Our target is cytidine deaminase.

Here is its sequence: MQETSFDQLPEEGKSLLQAASDAKEHAYNPYSGFYVGTALLTLDNEIITGCNTENASYGCTICAERAALLKANSEGKRQFKAAAIVARGKDFDTQEVTAPCGACRQMLFEASQLGNGDLILYLATTTFDKVVVTSIQELFPLGFGPKDLGVDVRPYIKTSQ

And here is the minibinder we start from: NLAREATRLAYYLGHMIHSYSLEKVREYVEFIVKYAPERVLDEIYYYLMEKAQGSLEIERILREVFGR

Backbone model:
Amino acid sequence: MQETSFDQLPEEGKSLLQAASDAKEHAYNPYSGFYVGTALLTLDNEIITGCNTENASYGCTICAERAALLKANSEGKRQFKAAAIVARGKDFDTQEVTAPCGACRQMLFEASQLGNGDLILYLATTTFDKVVVTSIQELFPLGFGPKDLGVDVRPYIKTSQ
Amino acid sequence: NLAREATRLAYYLGHMIHSYSLEKVREYVEFIVKYAPERVLDEIYYYLMEKAQGSLEIERILREVFGR
Repeated sequence: MQETSFDQLPEEGKSLLQAASDAKEHAYNPYSGFYVGTALLTLDNEIITGCNTENASYGCTICAERAALLKANSEGKRQFKAAAIVARGKDFDTQEVTAPCGACRQMLFEASQLGNGDLILYLATTTFDKVVVTSIQELFPLGFGPKDLGVDVRPYIKTSQ
Repeated sequence: NLAREATRLAYYLGHMIHSYSLEKVREYVEFIVKYAPERVLDEIYYYLMEKAQGSLEIERILREVFGR
């Protein structure tokens, strides 16, 4: 993980963090009041966003990262090179960057295997006053992927053929 | 009331569990176990365990404090 400033980010990182920040405002969060937004960047430089969807049953709660991945898959988009995560509370800004949860790390890991083998993560506080750049390989080095089951995912990569 | 605060904190902690120190995570988990209604403790435990994936230390805290 490497702490940096927003101003030093590449333009893709700045754009993704802003898109994630905008997306968090759509959260369905009546149980915690917490807003989380995620922006995915495809290999073709499209941005796809998601936000958290809480449920009265804890286990049915869907994190922002999962929501973005599911939306992208429903549009036939399965190859990503980066993601950004931003959050806020109902009445407060986060003081620590928001890292993906464990379940979302596994889902992002699988997505990285359909892309180029890794996924850059831009993690920020609400106001972008703290930014961490990392990758899913750094956060989840023992990820369980399609090759561990002997599955060839190449037929699922090209949706425009 | 403290039960409502504990159930709200459980949702919040699920979003932030990898963003806090182990000491802070333990503090929050202890509050949750102490005050959340007994009927939802199993559901909270499995939710937080799912969110804790990737950290053996956080998983250990959850097992220890929940008594699992």

Every structure and effect that follows is a computed prediction, and none has been confirmed by experiment.

We begin on the binder's first helix with His18→Trp, which should bind the target more tightly than the starting design. His18 rests against the target's Cys101 and Arg105. Tryptophan keeps those neighbors and also reaches Gly102, so its broader ring probably helps by covering more of this patch. We carry Trp18 forward, and this variant becomes the running best.

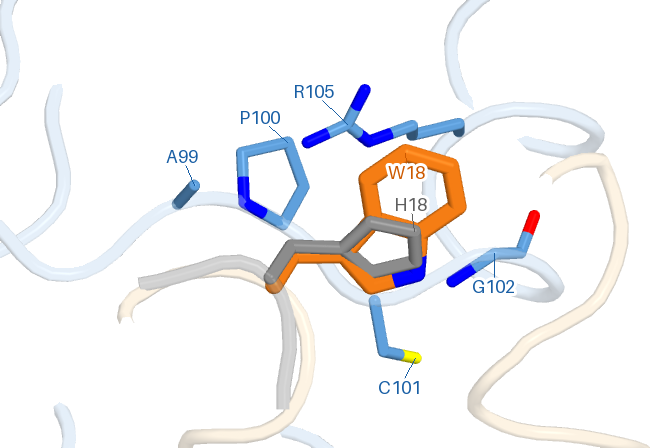
His18→Trp beside the target's Cys101, Gly102 and Arg105, with the old side chain in gray, the new one in orange and target residues in blue. Dashes in these pictures mark polar contacts in a single prediction; the discussion ignores those that don't recur across predictions.

At the same position, Trp18→Tyr is predicted to bind about as tightly as the running best. Tyrosine meets the target's Cys101, Gly102 and Arg105 just as tryptophan does, which suggests that either large aromatic ring can span this surface. We keep Trp18.

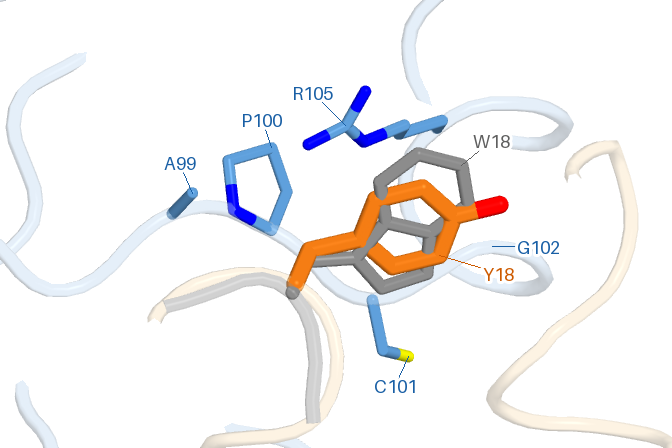
Trp18→Tyr with the target's Cys101, Gly102 and Arg105.

If we make Glu43→Phe, on the binder's third helix, the complex is expected to form less readily. The glutamate lies against the target's Ser57 and Tyr58, hydrogen bonding to the serine and to the tyrosine's backbone. A phenyl ring cannot make those bonds, and it only grazes these residues, apparently offering little packing in return.

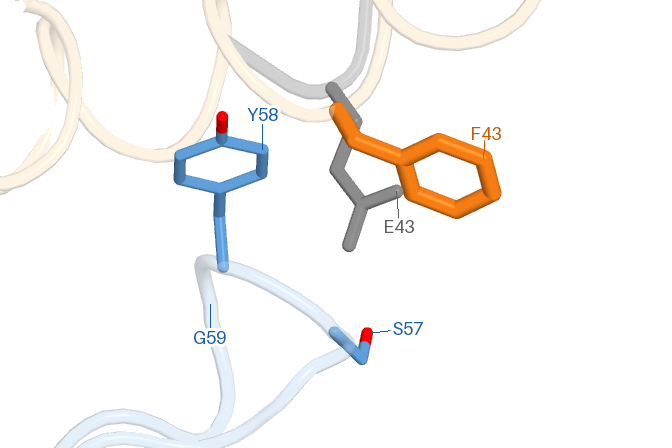
Glu43→Phe next to Ser57, Tyr58 and Gly59 of the target.

For Tyr47→Val, a turn further along, predicted affinity is reduced. The binder's tyrosine touches the target's Tyr58 and Thr61, while the shorter valine reaches only Tyr58. Contacts shift elsewhere too: the binder's Thr7 loses its backbone hydrogen bond to Tyr58, and Ala10 and Ile44 stop packing there. New ones appear, including a backbone hydrogen bond from Ala10 to Tyr58, but they do not seem to compensate.

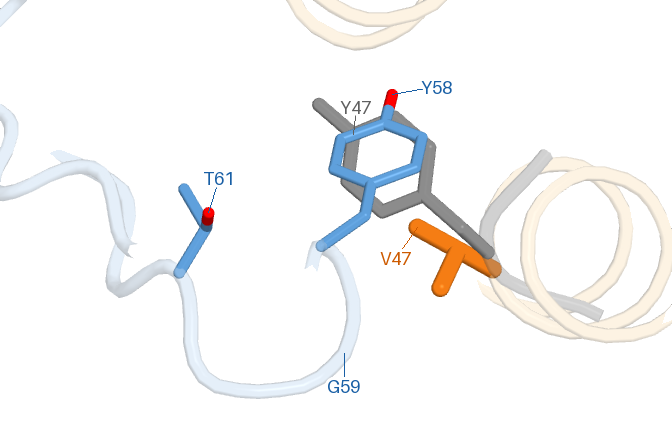
Tyr47→Val near the target's Tyr58, Gly59 and Thr61.

Taken on its own, Trp18→Asp is predicted to disfavor binding severely. We trade the ring that covers the target's Cys101, Gly102 and Arg105 for a small, charged group, and the binder can no longer be placed reliably. With no new contacts to inspect, we can only infer that a nearby arginine is not enough to make an acid a substitute for aromatic packing.

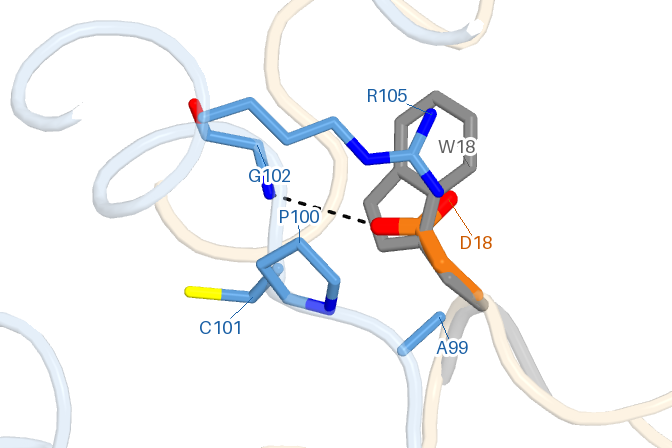
Trp18→Asp shown with target residues Cys101, Gly102 and Arg105.

Ile44→Val leaves the binder's modelled hold on the target about as it was. From the third helix, both side chains lean on the target's Tyr58. Valine is a carbon shorter but still branched and nonpolar, which seems sufficient. The running best retains Ile44.

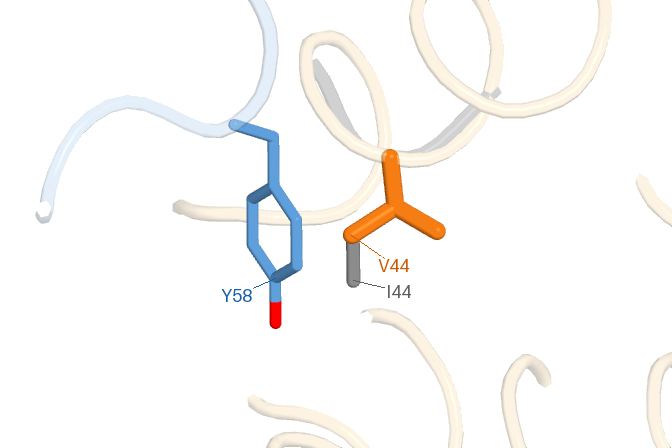
Ile44→Val beside the target's Tyr58.

Back on the first helix, the Tyr11→Asn variant should bind less tightly than the running best. Tyr11 nestles against the target's Tyr31 and Tyr58 and hydrogen bonds to the backbone of Asn55 and Ala56. Asparagine still touches those tyrosines, adds Ser32 and even hydrogen bonds to Tyr58. But the backbone bonds disappear, along with the packing of the binder's Ala10 against Tyr58. The likely lesson is that this position needs tyrosine's length to deliver a polar group to that loop.

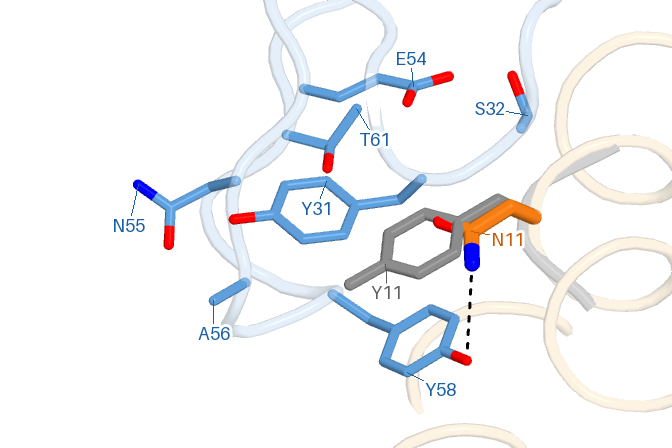
Tyr11→Asn among the target's Tyr31, Ser32, Asn55, Ala56 and Tyr58.

Next is His15→Arg, a variant computed to bind less tightly than the running best. On the first helix, His15 touches the target's Phe34 and Asn52 and hydrogen bonds to Glu54. Arginine keeps Phe34 and exchanges the others for contact with Val36, a salt bridge to Glu65 and a hydrogen bond to the Ala99 backbone. Those contacts look attractive and do not explain the result. Perhaps fitting a long, charged side chain here costs more than they repay.

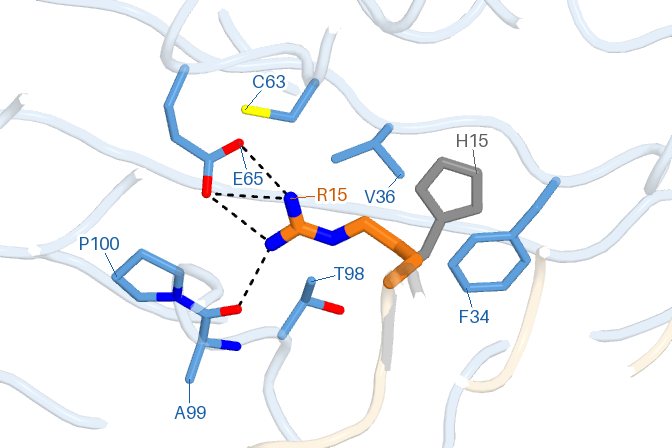
His15→Arg with the target's Phe34, Val36, Glu65 and Ala99.

If the binder takes Glu43→Arg, the complex is predicted to form less readily. Arginine merely brushes the target's Ser57 and Tyr58, and glutamate's hydrogen bonds are gone. Phenylalanine behaves much the same way, so the common cause is probably the loss of a well-placed carboxylate, more than the reversal of charge.

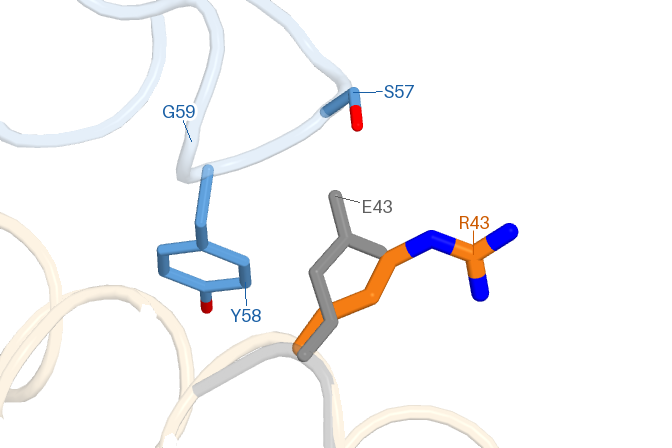
Glu43→Arg alongside the target's Ser57, Tyr58 and Gly59.

With Arg8→Val, expected affinity falls. From early in the first helix, Arg8 lies along the target's Tyr31 and Ser32 and hydrogen bonds to their backbone. Valine has no side-chain donor and hardly reaches them. The binder's Tyr12 picks up packing and a hydrogen bond at Ser32, but apparently cannot make up the difference.

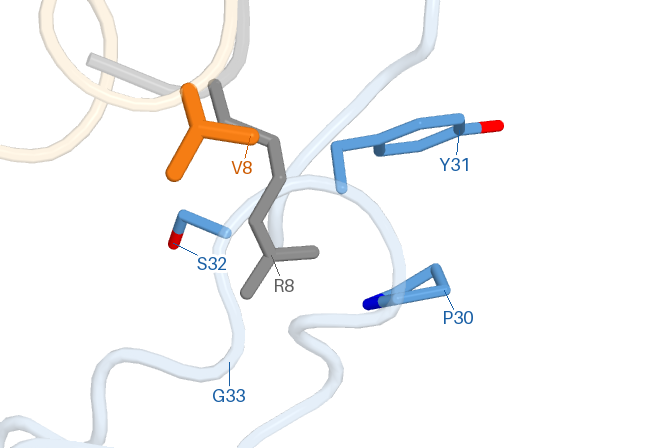
Arg8→Val near the target's Pro30, Tyr31, Ser32 and Gly33.

By itself, Lys51→His appears neutral for predicted binding. At the end of the third helix, either residue touches the target's Cys101 and makes a backbone-to-backbone hydrogen bond with Gly102. Histidine removes the close approach of lysine's positive charge to the target's Arg66, yet brings no clear gain, so that repulsion may matter little. Lys51 stays.

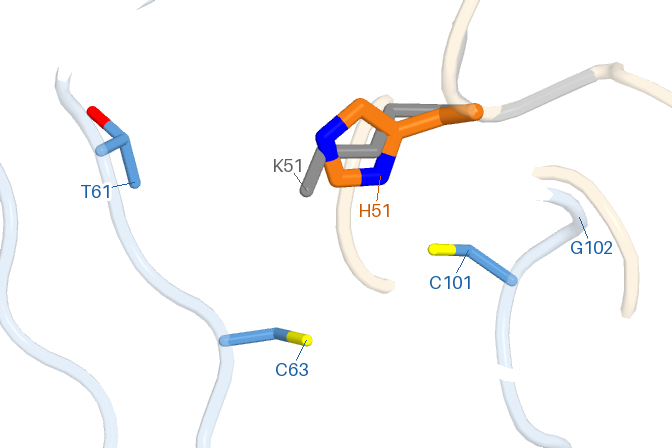
Lys51→His with Thr61, Cys63, Cys101 and Gly102 of the target.

Ile44→Thr loosens the binder's computed hold on the target. Isoleucine sits against the target's Tyr58, whereas threonine scarcely meets it, and the backbone hydrogen bond from the binder's Thr7 to Tyr58 is lost as well. Recall that valine, nearly the same size as threonine, is tolerated. That points to polarity as the problem beside this ring.

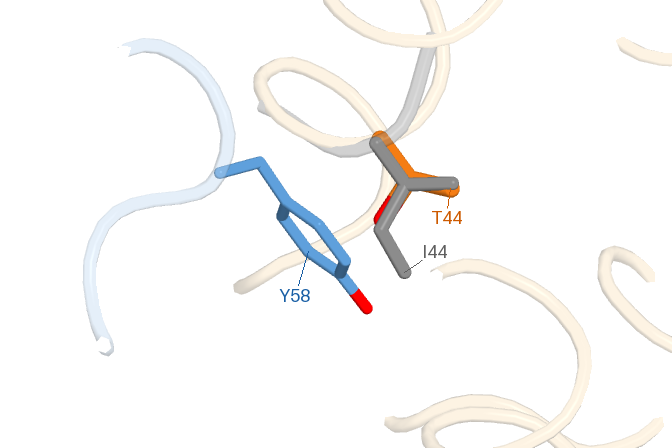
Ile44→Thr next to the target's Tyr58.

The Tyr12→Ile variant, on the first helix, should bind more tightly than the running best. Tyrosine contacts the target's Phe34 and Phe92, and isoleucine keeps only Phe34. Elsewhere, the binder's Tyr11 gains contact with the target's Glu54, while Arg8 and His15 lose their hydrogen bonds to the target's Ser32 and Glu54, respectively. These changes do not readily explain the gain, though a compact nonpolar side chain may settle better against Phe34. Ile12 joins Trp18 in the running best.

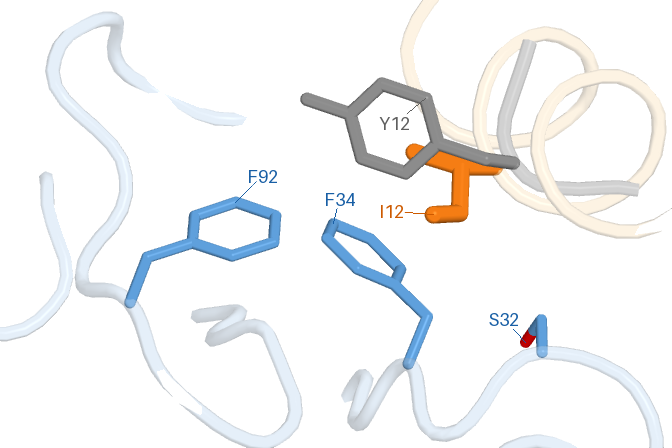
Tyr12→Ile with the target's Ser32, Phe34 and Phe92.

Now consider Ala10→Trp, which is predicted to bind far less tightly than the running best. Ala10, on the first helix, sets its methyl group against the target's Tyr58. With tryptophan, no trustworthy arrangement of the complex emerges. Crowding is a plausible reason, since the binder's Tyr11, Ile44 and Tyr47 already gather around that same target residue.

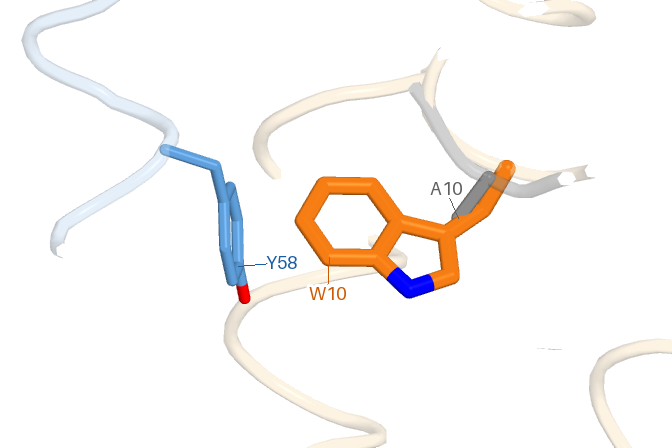
Ala10→Trp shown with Tyr58 of the target.

If we introduce His15→Met, the complex is expected to form about as readily. Methionine touches the target's Phe34, Val36 and Asn52, as histidine does. In this running best, His15 has already lost its hydrogen bond to the target's Glu54, so a nonpolar replacement presumably has little to give up. The running best is unchanged.

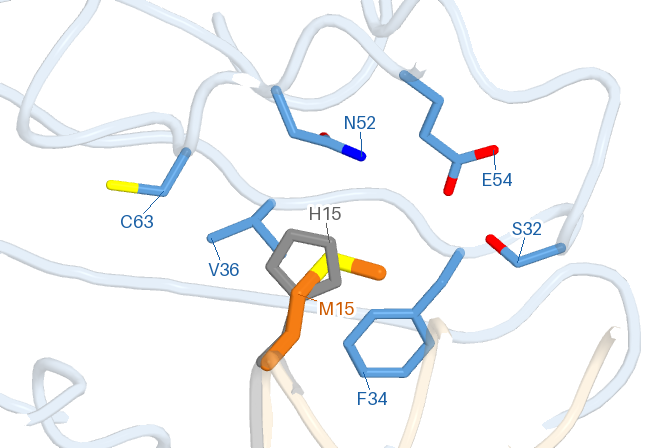
His15→Met among the target's Phe34, Val36, Asn52 and Glu54.

For His15→Ala, predicted affinity improves. Alanine keeps the contact with the target's Phe34 and gives up Val36 and Asn52, so contacts alone do not account for the gain. But compare the series: arginine does worse than histidine, albeit in an earlier design, methionine about the same, and alanine better. A small side chain may let the helix sit more comfortably without burying polar atoms. We add Ala15 to the running best.

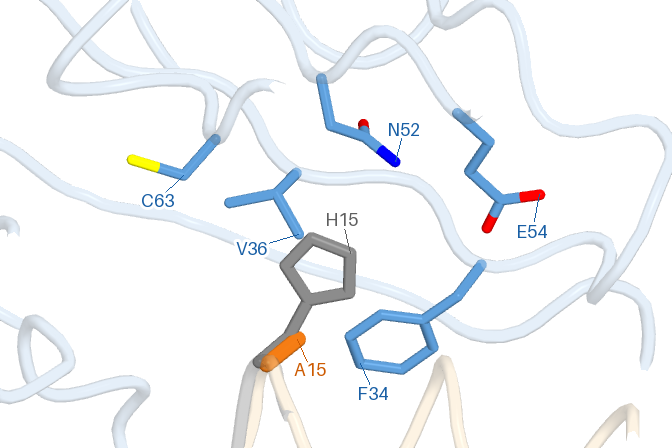
His15→Ala near the target's Phe34, Val36 and Asn52.

On its own, Ser19→Met is computed to disfavor binding strongly. From the first helix, Ser19 hydrogen bonds to the backbone of the target's Val97 and Ala99. The methionine variant yields no dependable structure of the complex, so its contacts are unknown. It lacks the hydroxyl, and it is probably too long for a position so near the target's backbone. We keep Ser19.

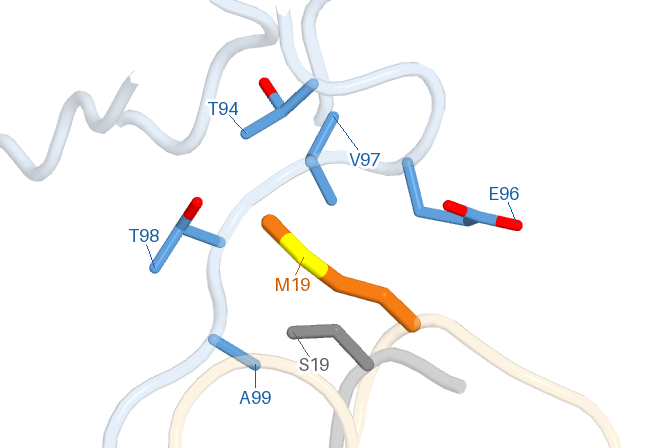
Ser19→Met laid onto the earlier design's pose, with the target's Thr94, Val97, Thr98 and Ala99.

The best design overall is therefore Tyr12→Ile/His15→Ala/His18→Trp, which is predicted to bind far better than the starting design and has a confidently modelled interface.

Here is its sequence: NLAREATRLAYILGAMIWSYSLEKVREYVEFIVKYAPERVLDEIYYYLMEKAQGSLEIERILREVFGR

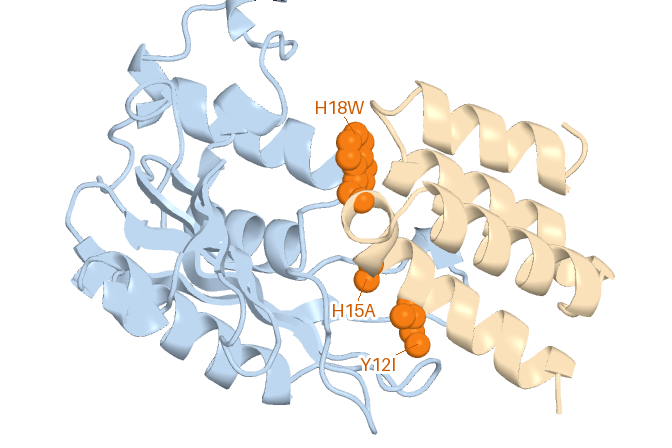
The whole final complex, with the target in pale blue, the binder in pale orange and the side chains of Tyr12→Ile/His15→Ala/His18→Trp as orange spheres.

So what does this target want from a binder? The predictions favor a snug, largely nonpolar surround for the target's Tyr58, built from a small Ala10, isoleucine or valine at binder position 44, and tyrosines at 11 and 47. Against the target's Phe34 they favor modest nonpolar side chains, isoleucine at 12 and alanine at 15. Over the target's Cys101, Gly102 and Arg105 they favor a broad aromatic ring at 18, either tryptophan or tyrosine.

They also favor keeping the binder's well-placed polar groups: Tyr11 reaching the target's backbone at Asn55 and Ala56, Ser19 doing so at Val97 and Ala99, and Glu43 bonding to Ser57. Arginine is preferred to valine at binder position 8, while position 51, which bonds through its backbone, accepts lysine or histidine.

The predictions argue against bulk at binder positions 10 and 19, aspartate at 18, arginine at 15, threonine at 44, shortening Tyr11 or Tyr47, and giving up the carboxylate at 43. They also caution us against chasing contacts for their own sake, because beside the target's Phe34 the favored side chains touch less than the ones they replace.